Student: The target is a bacterial DUF4242 domain-containing protein, possibly just one domain of it, and the binder is an antibody Fv.

Target: MPRYIVERDFPGKLHLPTNDEGDRLCRKIVNTNAEEGVTWVHSYVSLDRTRTFCVYDAPSPEAIREVGQRNQLPVGSITEVSVLDPYFYLGTGHAGVETAAHSRLRTPWLPFSYVLA

Starting Fv: VH: DVQLQESGPSLVKPSQTLSLTCSVTGDSQTFIAWSWIRKFPGNRLEYMGYVYKFAGPYYNPSLKSRISITRDTSKNQYYLDLNSVTTEDTATYYCANLQKGYWGQGTLVTVSA VL: DIVLTQSPATLSVTPGNSVSLSCRASQSVDDYVHWYQQKSHESPRLLIKYASRLESGIPSRFRGRGRGTRFRLSINSVETEDFGMYFCQQILRYPYTFGGGTKLEIK

Predicted structure:
């Protein structure tokens, strides 16, 4: 499934309440998205709340535009992306022997544990 | 079916406030975004601004602090106030949900002494 | 603001002939252009979304194309109900701006 970042502008500043109304809105958005094969992975909101960067798995940009219309959300730029994850690289220094076992023996949390507060 | 209807005075004197209401009727479909657009004599369209249910309003800088767009979701009504009008504000005013492509019928407001 | 310039201002055509209307943006808007038709005493009617996607219920004689700064709306075999005003709108960046319109009239 292709992954996209969708940018949205809210010059008036996004204010989504954390109450029953907000919950119902989010559920409607998720259900509408699913009808077009769109999965909302998560979103980033700028600190001033004027921009969102939404991560979707979707079959096409057209599906994202369709759910944007149905959800009444602005759709700015849509950028197809792939994931670059540091854990993809933790096993590449080995000669390939027992790669699966080495991957299981790697402690991906070890760097985080070392810097853990 | 969903219907949007603008209402308000058809004549406003210069320096007064133009006040319009947008009412949403018909099939119950909860809009979350409402825009105001006006069409001047000579067919020029201007996007005035919007209000979202979950975000503050946006106003076209060309209207600066003269414009206010507000809502009353309990009445399913949305409001436009335009302060300090002049004859150049004479236009047909539309409320719209641009994302879904719904427009009201429009209401002509004439500003004259 | 992104300025949209439509041309021609008026286009006279005999029904049955085909026409093409132009919309030019002052800066790139990718394919973020909608097209509207507005007949006398009616509200605007959405025809084309995102430069080329036909809105549901709109006849297939309407076709949009373009990307970046140049956009066209084509009407194959114009019918008498097609006469009226046509507007392009950019929807990439606030404020969403409109072109000045093209009047399609009977020759």
């Amino acid at each position: 499934m292709p992954r996209y970042i969708v940018e949205r502008d809210f010059p008036g500043k996004l204010h989504l309440p954390t109450n029953d109304e907000g919950d119902r809105l989010c559920r409607k958005i998720v259900n509408t998205n699913a009808e077009e094969g769109v999965t909302w992975v998560h979103s980033y909101v700028s600190l001033d709340r004027t921009r969102t960067f939404c991560v979707y798995d979707a079959p096409s940009p057209e599906a994202i535009r369709e759910v944007g219309q149905r959800n009444q959300l602005p759709v700015g730029s849509i950028t197809e992306v792939s994931v670059l994850d540091p854990y993809f690289y933790l096993g590449t220094g080995h000669a390939g022997v027992e790669t699966a076992a080495h991957s299981r023996l790697r402690t991906p949390w070890l760097p985080f544990s070392y810097v853990l507060a | 079916d969903v219907q949007l209807q603008e209402s308000g005075p058809s004549l406003v004197k210069p320096s007064q406030t133009l006040s319009l209401t947008c009412s949403v009727t018909g099939d119950s479909q909860t809009f979350i975004a409402w825009s105001w657009i006006r069409k001047f004599p000579g067919n020029r369209l201007e996007y005035m601004g919007y209000v979202y249910k979950f975000a503050g309003p946006y106003y076209n800088p060309s209207l600066k602090s003269r414009i206010s767009i507000t809502r009353d979701t309990s009445k399913n009504q949305y409001y436009l106030d335009l302060n300090s009008v002049t004859t150049e504000d004479t236009a047909t005013y539309y409320c719209a949900n641009l994302q879904k492509g719904y427009w009201g019928q429009g209401t002509l407001v004439t500003v004259s002494a | 603001d992104i300025v949209l310039t439509q041309s021609p201002a008026t286009l006279s055509v005999t029904p049955g002939n085909s026409v093409s209307l132009s919309c030019r943006a002052s800066q790139s808007v990718d394919d973020y252009v909608h097209w509207y038709q507005q007949k006398s005493h009616e509200s605007p009617r959405l025809l084309i979304k995102y430069a080329s996607r036909l809105e549901s219920g709109i006849p297939s004689r309407f076709r949009g194309r373009g990307r970046g700064t140049r956009f066209r709306l084509s009407i194959n075999s114009v019918e008498t109900e097609d006469f009226g005003m046509y507007f392009c709108q950019q929807i990439l960046r606030y404020p969403y701006t409109f072109g000045g319109g093209t009047k399609l009239e009977i020759k």

Where is the site?

Tutor: It spans the loops F10–L16 and Q72–V75, neighboring strands, and helix residues including E21, E62 and R65. Numbering is sequential along each chain; binder residues carry VH or VL, and unlabeled ones are the target's. All structures and binding effects here are computed, with no experimental test.

Student: With the starting design as the reference, what does VH I32Q + VH A33H do?

Tutor: In CDR-H1, VH I32 lies against Q72 and shares a backbone hydrogen bond with it; VH A33 only grazes it. This candidate is expected to reduce affinity. VH Q32 keeps the contact without the bond, so these larger polar residues may unsettle the loop.

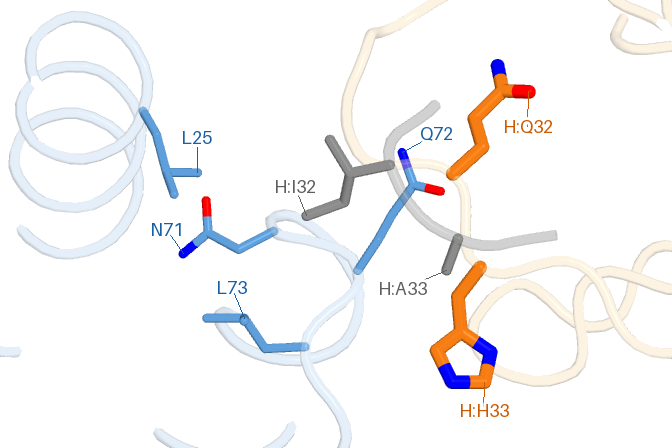
VH I32Q + VH A33H near target Q72 and L73, with old side chains gray, new ones orange and target residues blue. These views use one predicted model apiece and draw its polar contacts as dashes; the description keeps to bonds found in a majority of the models.

Student: And VH I32T + VH N97L?

Tutor: Both original residues hydrogen-bond to Q72, VH N97 from CDR-H3. The pair is expected to reduce affinity sharply. No reliable complex emerges; plausibly, leucine's inability to hydrogen-bond through its side chain leaves Q72 unsatisfied.

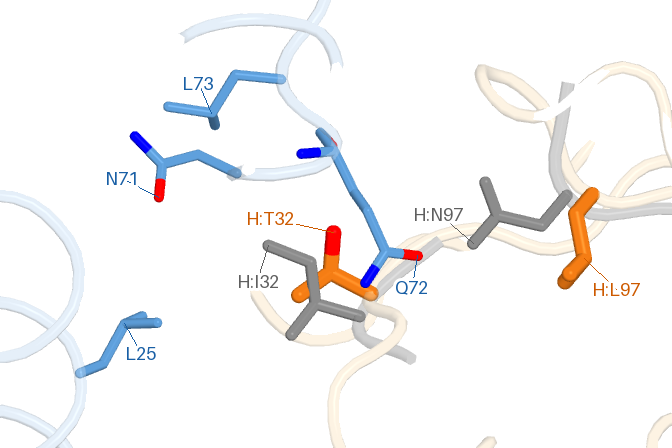
VH I32T + VH N97L near target Q72 and L73.

Student: What about VH F31I + VL Y96R?

Tutor: The old rings merely brush Q72 and P74, respectively. Predicted affinity is essentially unchanged. The replacements remain just as peripheral, which may explain the tolerance.

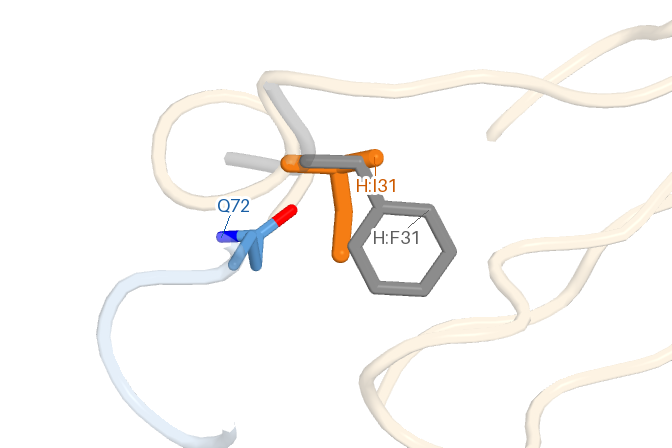
VH F31I beside target Q72.

Student: VH F31R + VL Y94W?

Tutor: VH F31 is marginal, while VL Y94 in CDR-L3 rests against D9 and P11. These mutations are expected to reduce affinity greatly. The binding arrangement is too uncertain to read, though tryptophan's bulk or the added charge could be responsible.

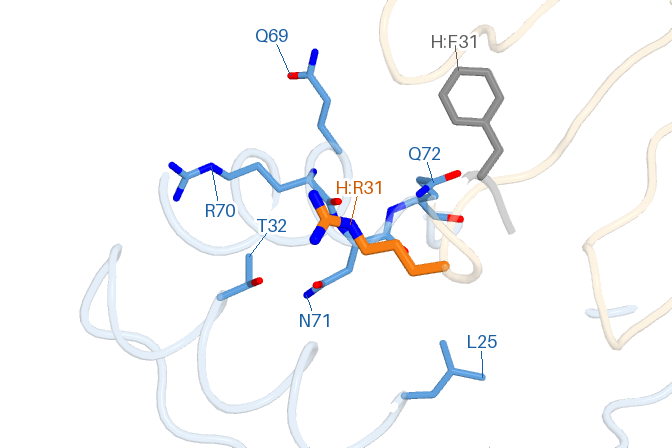
VH F31R, overlaid on the reference pose, near target R70, N71 and Q72.

Student: VH G56N + VL Y94V?

Tutor: VH G56 in CDR-H2 bonds backbone to backbone with G12 and K13, and VL Y94 covers D9 and P11. The candidate is expected to reduce affinity. Asparagine adds hydrogen bonds to G12 and H15, but valine hardly reaches P11. Losing the ring may outweigh the gains.

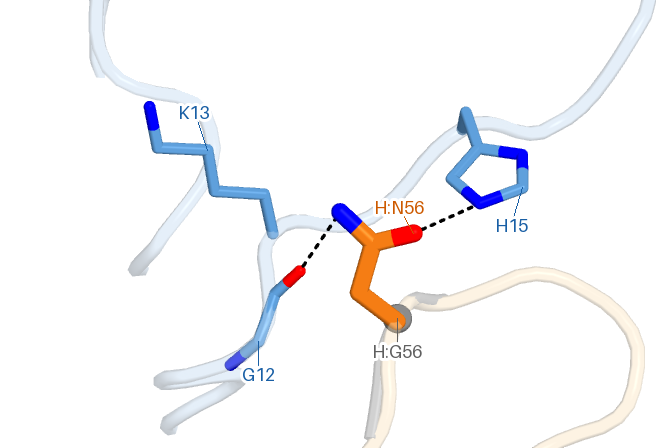
VH G56N beside target G12, K13 and H15.

Student: VL Y32N + VL R53Y?

Tutor: VL Y32 in CDR-L1 contacts and hydrogen-bonds to R65 and G76. VL R53 in CDR-L2 touches E62 and forms a salt bridge with E66. Together the mutations are expected to enhance affinity, making this the reference. Asparagine makes little contact, tyrosine leans on and hydrogen-bonds to E62, and VL L92 reaches G76. Removing bulk may let VL settle better.

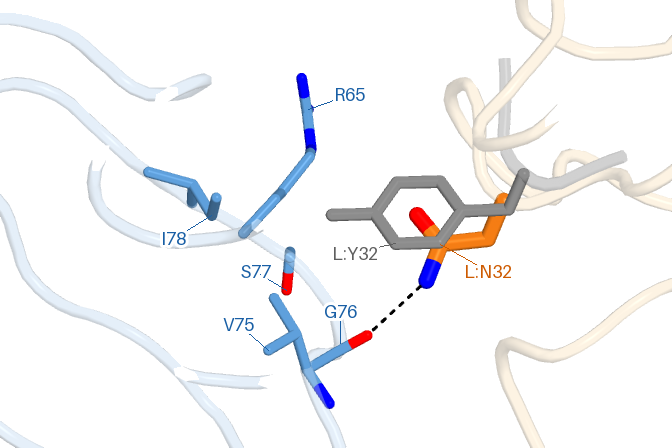
VL Y32N near target R65, V75 and G76.

Student: VH F54I + VH G101Q?

Tutor: In this reference, VH F54 touches L16, P17, E21 and L25 and bonds backbone to backbone with H15. VH G101 has no consistent partner. The pair is expected to enhance affinity and is carried forward. Isoleucine keeps the bond and nestles among F10, L14 and L16, while VH Y50 gains a bond to G12's backbone. A compact branched side chain may suit this hydrophobic patch, although glutamine, still without steady contact, could help indirectly.

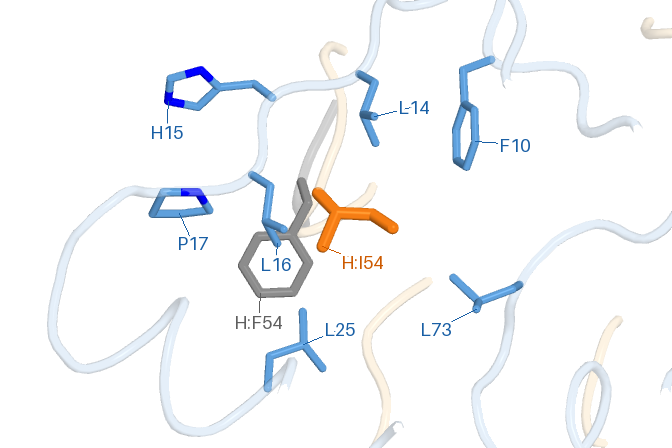
VH F54I among target F10, L14, H15 and L16.

Student: VH A55L + VL E55K?

Tutor: VH A55 skims F10 and G12–H15; VL E55 grazes Q69. This combination is expected to reduce affinity substantially. Leucine meets F10 and L14, but VH Y50 loses P11 and VH Y52 loses F10 and P74, suggesting crowding. Lysine finds no steady partner, and the charge reversal may also matter.

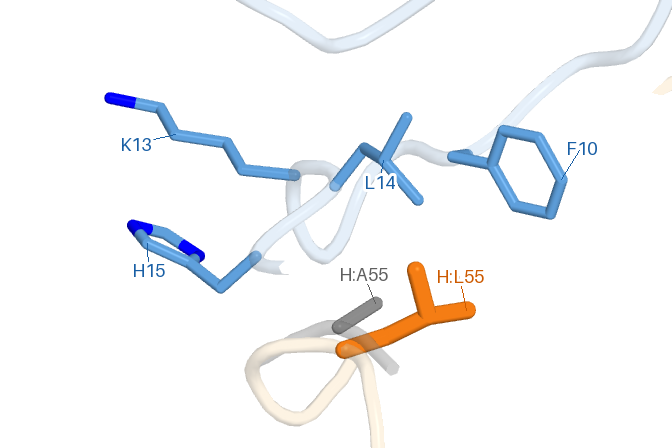
VH A55L beside target F10, K13, L14 and H15.

Student: VH Y50I + VL N32F?

Tutor: VH Y50 rests on P11 and bonds to G12's backbone, while VL N32 touches G76. Swapping them is expected to reduce affinity. Phenylalanine still meets G76, but isoleucine holds neither contact, probably because it lacks tyrosine's reach and hydroxyl.

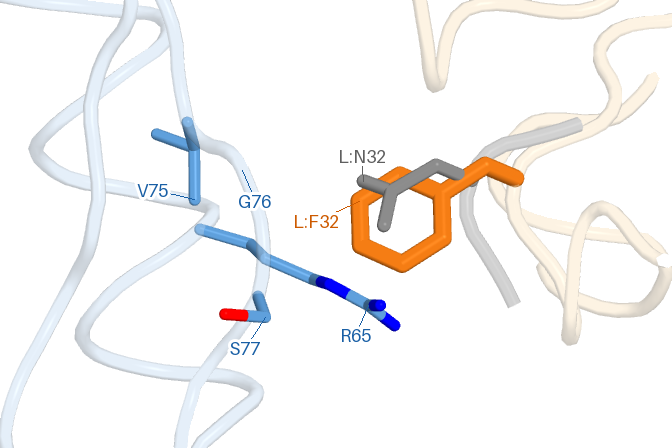
VL N32F near target V75, G76 and S77.

Student: VH I54M + VL D31W?

Tutor: VH I54 occupies the hydrophobic patch, and VL D31 in CDR-L1 forms a salt bridge with R65. These changes are expected to reduce affinity. Methionine retains F10 and L14, trading L16 for L25 and L73, while tryptophan scarcely meets R65. The missing polar partner for that arginine is a plausible cause.

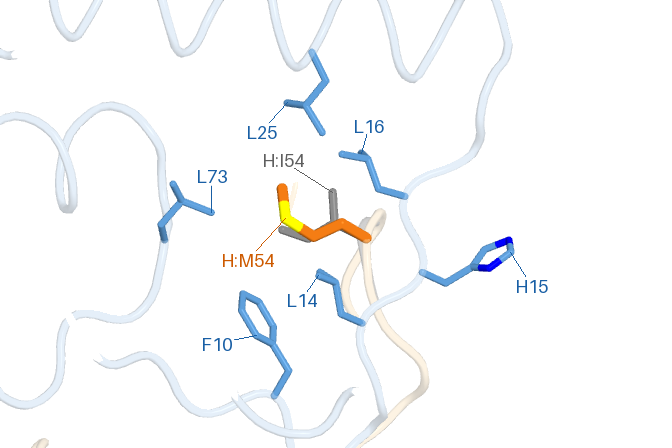
VH I54M among target F10, L14, L25 and L73.

Student: VH K53S + VL D31N?

Tutor: VH K53 now only brushes H15 and E21, while VL D31 pairs with R65. Affinity is expected to stay about level, so the reference stands. Serine remains peripheral and asparagine hydrogen-bonds to R65, suggesting that a neutral polar partner can suffice.

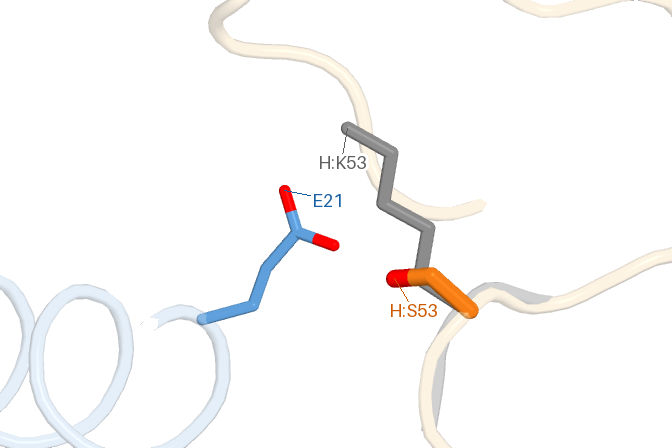
VH K53S near target E21.

Student: VH T30L + VL Y96D?

Tutor: VH T30 shares a backbone hydrogen bond with Q72; VL Y96 just reaches P74. The candidate is expected to reduce affinity. Leucine preserves the bond, but aspartate makes no stable contact and VH Y50 loses P11 and G12. Perhaps the mutations disturb support for that tyrosine.

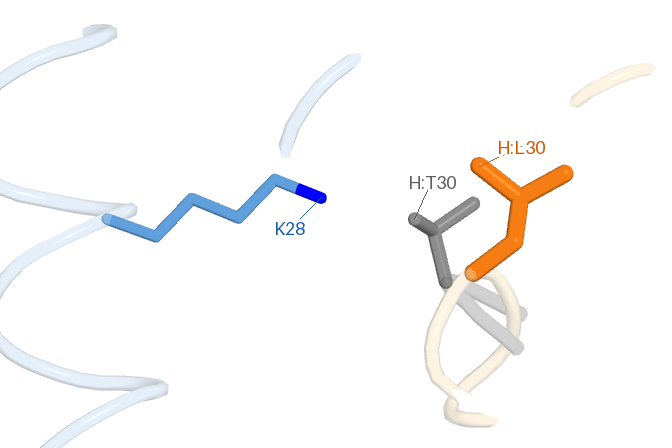
VH T30L near target K28.

Student: VH Y52R + VL E55S?

Tutor: VH Y52 lies against F10 and P74 and bonds to Q72's backbone, whereas VL E55 is marginal. The pair is expected to reduce affinity markedly. Arginine keeps Q72 and P74 but loses F10, and serine has no steady contact. Charge may suit this nonpolar spot poorly, or VL E55 may matter beyond its contacts.

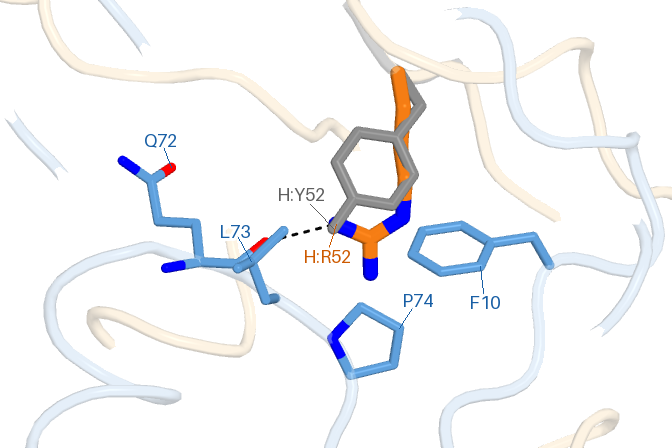
VH Y52R beside target F10, Q72 and P74.

Student: VH Y52S + VL D31E?

Tutor: These replace the same tyrosine and R65's aspartate partner. Little change in affinity is expected. Serine gives up the ring's contacts, while glutamate keeps the salt bridge and also lies along R65, and VL R93 pairs with D9. Either the ring is dispensable or those gains offset its loss.

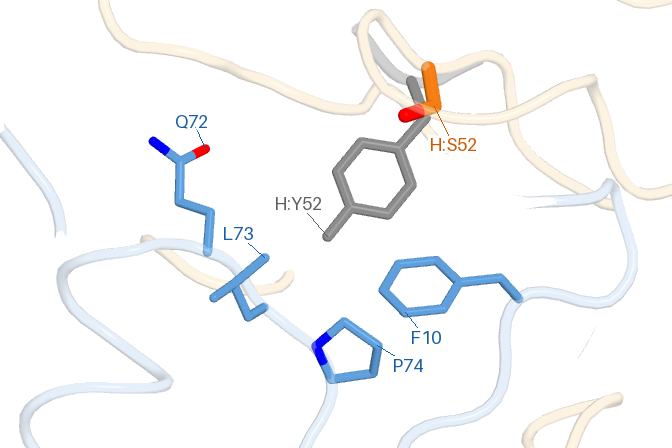
VH Y52S near target F10, Q72 and P74.

Student: VH K53Q + VL D31E?

Tutor: VH K53 sits loosely near H15 and E21, and VL D31 bridges to R65. This candidate is expected to enhance affinity and becomes the reference. Glutamine hydrogen-bonds to E21. Glutamate pairs with and rests against R65, despite E62's like charge nearby. Both may have the right reach, though their contributions cannot be separated.

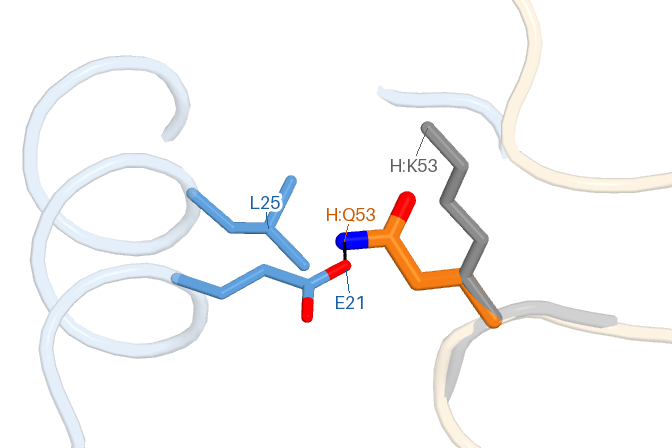
VH K53Q beside target E21 and L25.

Student: Which design is best overall?

Tutor: That last one, combining VH K53Q + VH F54I + VH G101Q with VL D31E + VL Y32N + VL R53Y. Its modeled interface is confident, and it is expected to enhance affinity greatly over the start.

Final Fv: VH: DVQLQESGPSLVKPSQTLSLTCSVTGDSQTFIAWSWIRKFPGNRLEYMGYVYQIAGPYYNPSLKSRISITRDTSKNQYYLDLNSVTTEDTATYYCANLQKQYWGQGTLVTVSA VL: DIVLTQSPATLSVTPGNSVSLSCRASQSVDENVHWYQQKSHESPRLLIKYASYLESGIPSRFRGRGRGTRFRLSINSVETEDFGMYFCQQILRYPYTFGGGTKLEIK

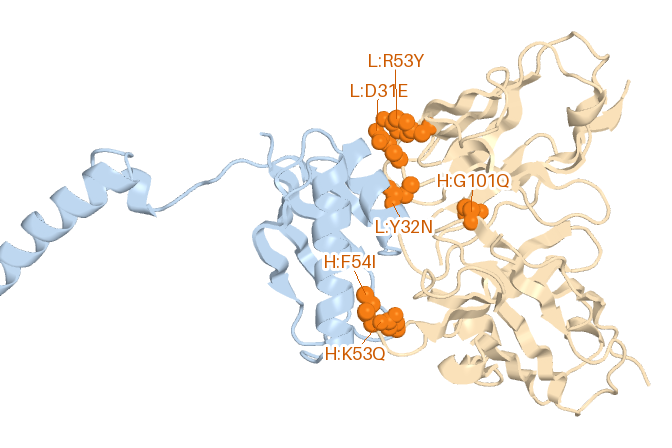
The final complex, with the target pale blue, the binder pale orange and side chains differing from the start as orange spheres.

Student: What does this target want from a binder?

Tutor: The predictions favor surrounding Q72 with backbone bonds from VH T30 and VH I32, plus polar VH N97. Near F10–H15, they favor a compact hydrophobe at VH 54, small residues at VH 55 and VH 56, and tyrosines at VH 50 and VL 94 against P11. Around the helices, they favor glutamine at VH 53 for E21, tyrosine at VL 53 for E62, and an acidic or polar VL 31 for R65, beside a small polar VL 32.

They argue against crowding the F10 loop, removing the polar partners of Q72 or R65, placing arginine at VH 52, or replacing VL E55. Because mutations come in pairs, each single-position preference remains an inference.